# Side-chain swaps in a nanobody against an anti-sigma factor antagonist

The target is an anti-sigma factor antagonist, a bacterial regulatory protein. The site combines an acidic, partly hydrophobic helical stretch near its C-terminus with a strand and loop near its N-terminus. All structures and binding effects here are inferred by computation, and none has been observed experimentally.

Target sequence: MKYTVEKTEKYVLFQLHEEKLTSITAPDLKTELVTLNAEGFNNIILNMTDVKYADSSGLSSILIGNRVCNNSGGLFVMCNVNDHVMKLLKISQLDTILTLLPTVEEGIDAVFLHEIQGDLEDEESAE

Starting nanobody: QVQLQESGGGLVQAGGSLRLSCAASGRTEGINIMGWYRQAPGKERELVATIGLYGLTYYADSVRGRFTIARDNAKNTVYLQMNSLNPEDTAVYYCNAVQQYRFSAKRYRYWGQGTQVTVSS

Predicted starting complex, target first:
Amino acid sequence: MKYTVEKTEKYVLFQLHEEKLTSITAPDLKTELVTLNAEGFNNIILNMTDVKYADSSGLSSILIGNRVCNNSGGLFVMCNVNDHVMKLLKISQLDTILTLLPTVEEGIDAVFLHEIQGDLEDEESAE
Amino acid sequence: QVQLQESGGGLVQAGGSLRLSCAASGRTEGINIMGWYRQAPGKERELVATIGLYGLTYYADSVRGRFTIARDNAKNTVYLQMNSLNPEDTAVYYCNAVQQYRFSAKRYRYWGQGTQVTVSS
């Protein structure tokens, strides 16, 4: 599976360089997302710019990535999802569960906004 | 290291509009989030709206559709356009900024002095 990863203190930028997210690549994607979360990265931004097609194996890997990030109090964001994959997500009703944003930049904003919400709920009043 | 200066508050009749401004100065690199909170007398401070560096916004349910937050990164300034104001919007409005460098676990939160908004019925 071809991909690039940029790790920061707050999030991982994960760009998948596969045109197809199917049974061939999906197990590797699942492994990488779970491994990153186990390493302490609770916020993952999945950049789908190069992905043109996905199937049920691909969707399953995405859902697991979303679950592990949410279970650790973080956010899983998908960015640059094309119209074809977006239709598949909507048919599967996953668009109501997943955080979908047009650009990586908005994904970065979403991570920081999500962290602000967590701080307010904890009533942390750093000065 | 960061100072926030609000302006634009005042007295307005119900149904009216106000525009708040908040300029950040000092060491402004790494300000990811800017936003507005408000505190009415006898109530806890509550989030009104926030905006990220790249323009993603969040609004409290009580203001969604009536208030618009915008950000000018070149001026390090955030704006809150408040339309269709009602007496329940009466509060002191505080500018807020959150600063965190990309490769640092440290996060700094800054507050303005507040600007009064009073909506008469």

Numbering is sequential along each chain. At the start, nanobody CDR1 lies against target F112, L113 and I116. The backbone of CDR2 hydrogen-bonds to target D109, while CDR3 reaches target E6, T8, E9, F112 and D119. Every swap is in the nanobody.

## 1. Y54L/F103L

This mutant ranks far lower than the starting design and has no reliable pose. In CDR2, Y54 normally rests against target E105, I108 and D109, whereas F103 in CDR3 only grazes target K7 and E9. Leucine may be a poor substitute for the broad ring at 54, though both swaps remove an aromatic group.

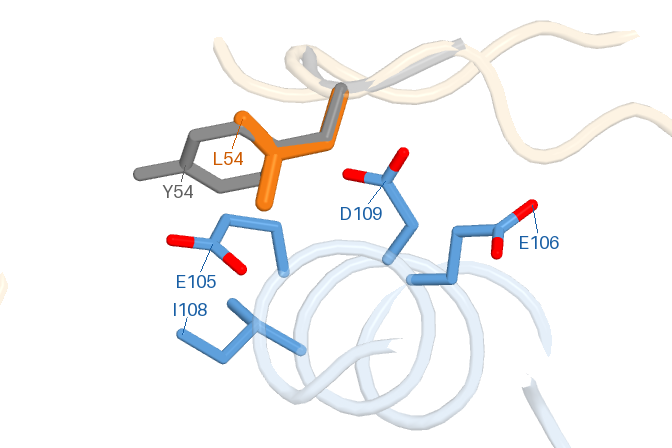
Y54L overlaid on the earlier pose near target E105, I108 and D109, with the old side chain gray, the new one orange and target residues blue. Each close-up shows one of several predicted models, with close polar atoms joined by dashes; the text counts only contacts that most of the models share.

## 2. Y54D/G55V/L56Q/F103W

The result ranks far lower than the start, and the model cannot place it with confidence. Aspartate at 54 would bring negative charge toward target E105 and D109. Glutamine at 56 would put a polar group where leucine meets target L101, A110 and L113. Either could hurt, as could the added bulk at 55 and 103.

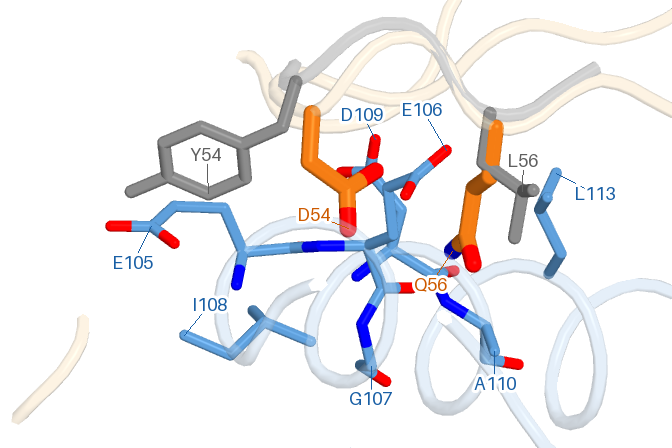
L56Q and Y54D superimposed on the earlier pose beside target E105, D109, A110 and L113.

## 3. L53E/R102P/F103Y/A105P

These swaps rank far higher and become the running best. In CDR3, proline at 102 gives up arginine's salt bridge to target E6, but keeps the contacts with T8 and E9, adds packing on Y11 and extends the backbone pairing to K10. Nanobody Y103 now hydrogen-bonds to target E6 and leans on T8, and P105 makes a backbone hydrogen bond to target K10. In CDR2, E53 retains the backbone bond to target D109.

The prolines may stiffen CDR3 in a shape that suits the target's loop, but the gain belongs to the group.

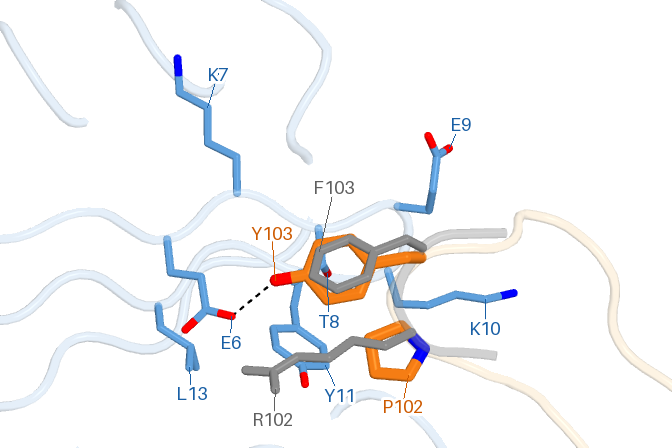
R102P and F103Y with target E6, T8, E9, K10 and Y11.

## 4. G55R/Q100M/S104G/Y108M

Against the running best, this mutant ranks lower. Methionine at 100 touches target F112 and I116 but cannot make glutamine's hydrogen bond to target K10. Nanobody Y103 also loses its bond to target E6. R55 keeps the backbone bond to target D109, G104 gains backbone bonds to E9 and K10, and residue 108 shifts from target A126 to E124. The lost polar contacts may outweigh these additions.

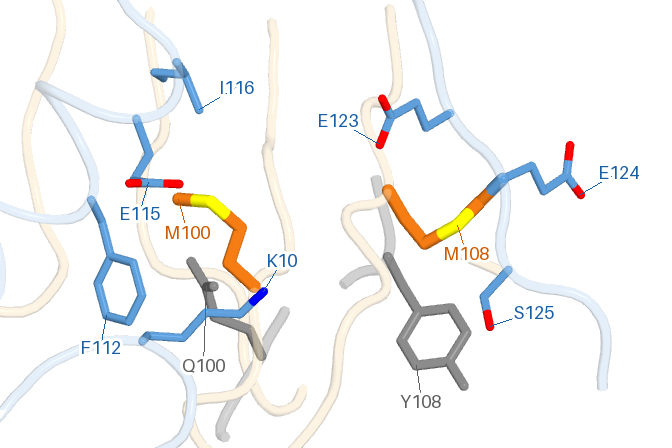
Q100M and Y108M among target K10, F112, I116 and E124.

## 5. Y54K/Y103H

The pair ranks far lower, with no dependable pose. Lysine might seem suited to target E105 and D109, but it lacks tyrosine's flat packing surface. Histidine at 103 is shorter than tyrosine and may not reach target E6. The two effects cannot be separated.

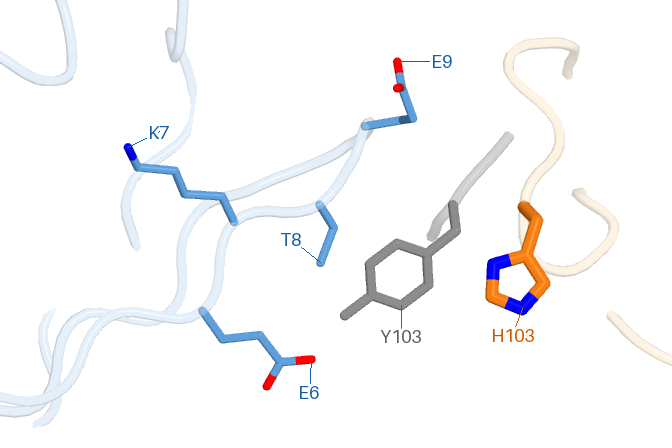
Y103H set on the earlier pose next to target E6, K7, T8 and E9.

## 6. N32T/Q100E

This mutant ranks higher and is carried forward. Glutamate at 100 turns the hydrogen bond with target K10 into a salt bridge and still lies against K10 and F112. That charge pairing plausibly helps, despite the nearby negative charge of target E115. In CDR1, T32 touches target F112 as asparagine did. Elsewhere, nanobody R109 gains a salt bridge to target D119, and framework L47 meets target L120.

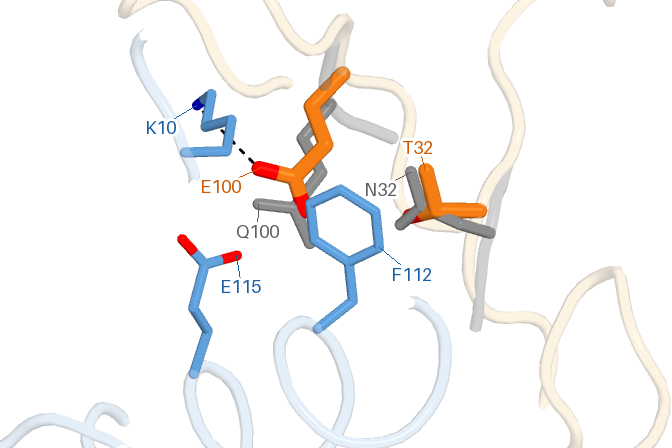
Q100E and N32T beside target K10, F112 and E115.

## 7. E100A/P105G

Together these swaps rank far lower than the running best. Alanine at 100 still touches target F112 but loses both the packing and the salt bridge with K10. Glycine at 105 only brushes target E9 and K10, where proline sat against E9. CDR3 probably loses both an anchor and some rigidity.

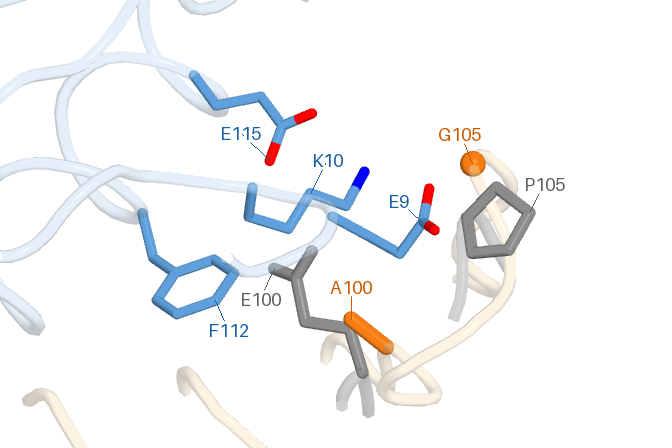
E100A and P105G near target E9, K10 and F112.

## 8. E53N/V98F

The mutant ranks about level with the running best, which stays. Residue 53 bonds to target D109 through its backbone, which may explain why asparagine is tolerated. In CDR3, phenylalanine at 98 contacts target I116 as valine did. The salt bridge from nanobody R109 to target D119 disappears without an evident net cost.

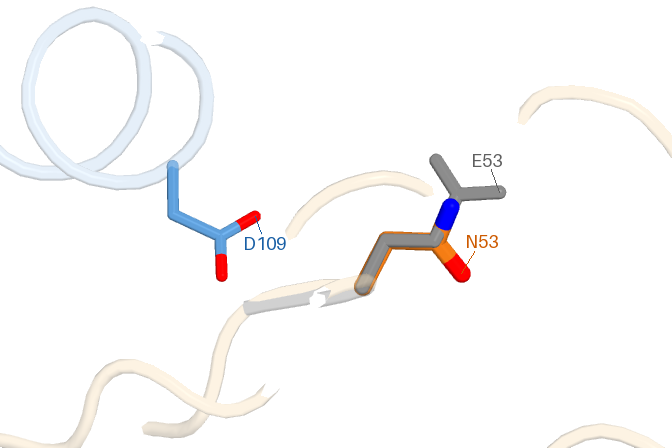
E53N next to target D109.

## 9. G55R/E100M

This combination ranks far lower. R55 again preserves the backbone bond to target D109, while M100 again trades target K10 for I116 and keeps F112. Nanobody L47 and R109 lose their contacts with target L120 and D119. The drop is larger than in mutant 4, consistent with giving up a salt bridge at 100 this time, although G55R is present in both and may contribute.

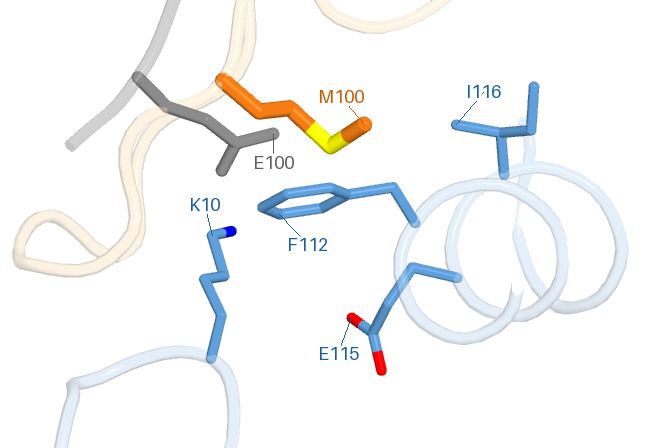
E100M with target K10, F112, E115 and I116.

## 10. G52L/L56D/Y101R/Y103M

The mutant ranks far lower, and its placement is uncertain. Aspartate at 56 would replace a hydrophobic contact with target L101 and A110 by a charge next to D109. Leucine at 52 may crowd CDR2, and methionine at 103 has no hydroxyl for target E6. Nanobody Y101 has only a marginal contact with target K10 to lose.

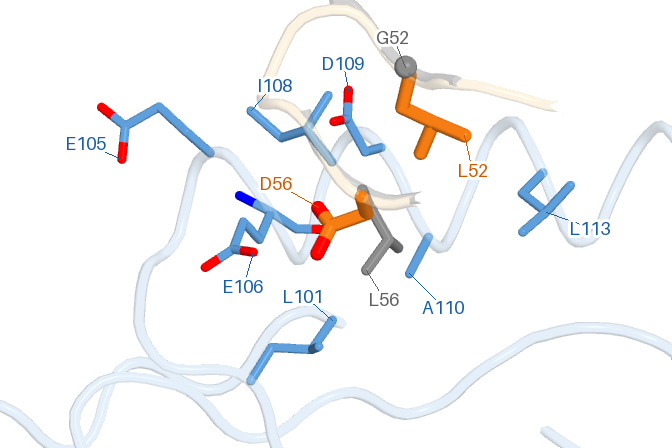
L56D and G52L overlaid on the earlier pose near target L101, D109, A110 and L113.

## 11. Y54R/E100K/Y101M/P105Y

This set also ranks far lower and yields no trustworthy pose. Lysine at 100 would face target K10 with a like charge, which is a plausible cause. The mutant also removes the ring at 54 beside target E105 and I108, and the proline at 105 against target E9, so no single swap can be blamed.

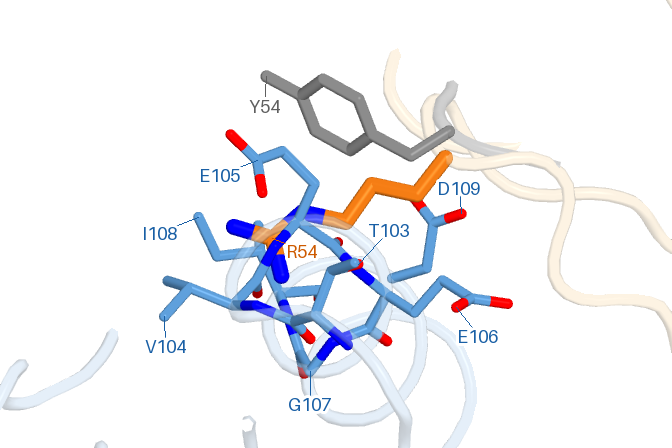
Y54R placed on the earlier pose beside target E105, I108 and D109.

## 12. I33V/Y54F

The pair ranks higher and becomes the running best. Phenylalanine at 54 keeps the packing on target E105 and D109 and the backbone bond to D109, though it no longer touches I108. Tyrosine's hydroxyl therefore appears dispensable. In CDR1, the smaller V33 stays on target F112 and exchanges I116 for L113. These modest shifts do not clearly explain the gain.

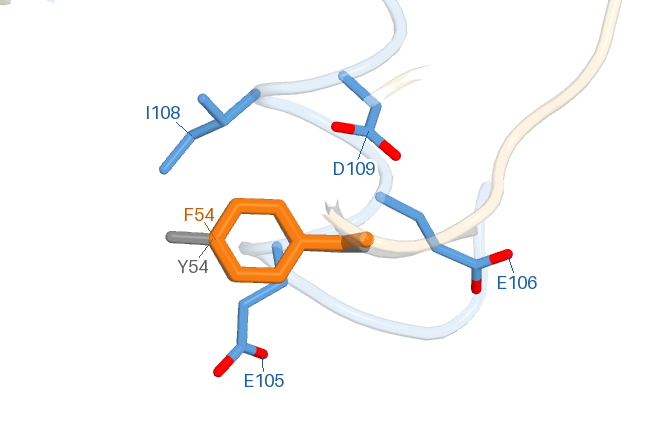
Y54F against target E105, E106, I108 and D109.

## 13. I51P/G55Q/L56Y/R107S

Compared with the running best, this mutant ranks far lower and finds no convincing pose. Proline at 51 could distort the strand entering CDR2, and tyrosine at 56 may be too large for leucine's place among target L101, D109, A110 and L113. Serine at 107 in CDR3 cannot reproduce arginine's salt bridges to target E115 and D119.

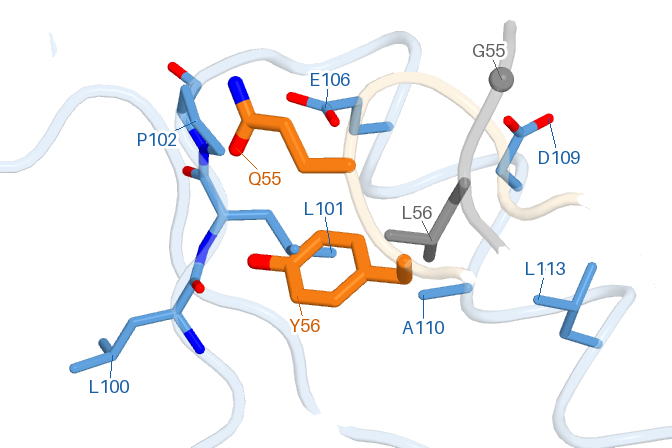
L56Y and G55Q superimposed on the earlier pose near target L101, D109, A110 and L113.

## 14. F54L/P102V

These swaps rank far lower, again without a reliable pose. As in mutant 1, leucine replaces the ring facing target E105 and D109, which strengthens the case for an aromatic residue at 54. However, valine at 102 also removes the proline that sits on target T8 and Y11 and may hold the backbone against E9 and K10.

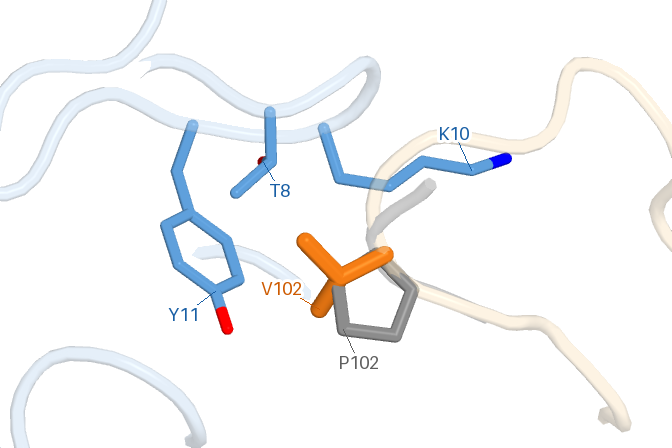
P102V set on the earlier pose beside target T8, K10 and Y11.

## 15. V33M/T50M

The ranking is essentially unchanged, and the running best is kept. Both methionines, in CDR1 and CDR2, reach target I116, and M33 retains F112 and L113. Meanwhile, nanobody L56 loses target L113, and E100 loses its packing on target K10. The longer side chains seem to redistribute contacts without improving the overall fit.

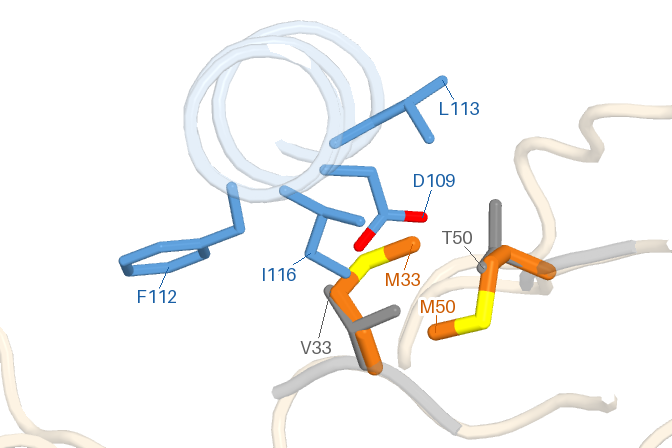
V33M and T50M near target F112, L113 and I116.

## 16. G52S/R107K

This mutant ranks far lower and cannot be placed with confidence. Glycine at 52 only skims target D109 and L113, but the loop may need its small size or backbone freedom. Lysine at 107 keeps the positive charge, yet may not span target E115 and D119 as arginine's forked tip does. Either swap could be responsible.

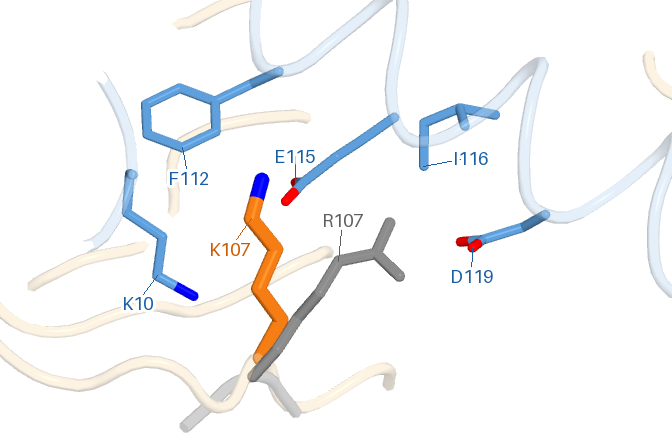
R107K overlaid on the earlier pose near target E115, I116 and D119.

## The best design

Mutant 12 is the best overall, ranking far higher than the start with a confidently predicted interface. It carries N32T/I33V/L53E/Y54F/Q100E/R102P/F103Y/A105P.

Final nanobody: QVQLQESGGGLVQAGGSLRLSCAASGRTEGITVMGWYRQAPGKERELVATIGEFGLTYYADSVRGRFTIARDNAKNTVYLQMNSLNPEDTAVYYCNAVQEYPYSPKRYRYWGQGTQVTVSS

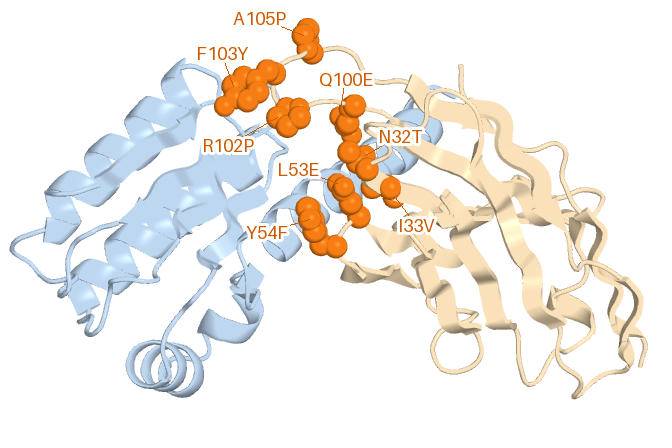
The final complex, with the target pale blue, the nanobody pale orange and side chains that differ from the start as orange spheres.

## What this target wants

On the target's helix, the predictions favor a CDR2 whose backbone at 53–56 hydrogen-bonds to target D109. They favor an aromatic ring at nanobody 54, leucine at 56 against target L101, A110 and L113, and glycine at 52 and 55. Small side chains at nanobody 32 and 33 suffice to cover target F112 and L113, while position 53 accepts varied chemistry.

In CDR3, the predictions favor glutamate at 100 for target K10, prolines at 102 and 105 along the target's loop, and tyrosine at 103 for target E6. Arginines at nanobody 107 and 109 complement target E115, D119 and E123.

The models discourage non-aromatic residues at 54, polar or bulky ones at 56, any side chain at 52, loss of the K10 partner at 100, and replacement of R107 or the prolines. Extra hydrophobic bulk near target I116 brings no predicted gain. Every mutant combines swaps, so these single-position preferences remain inferences.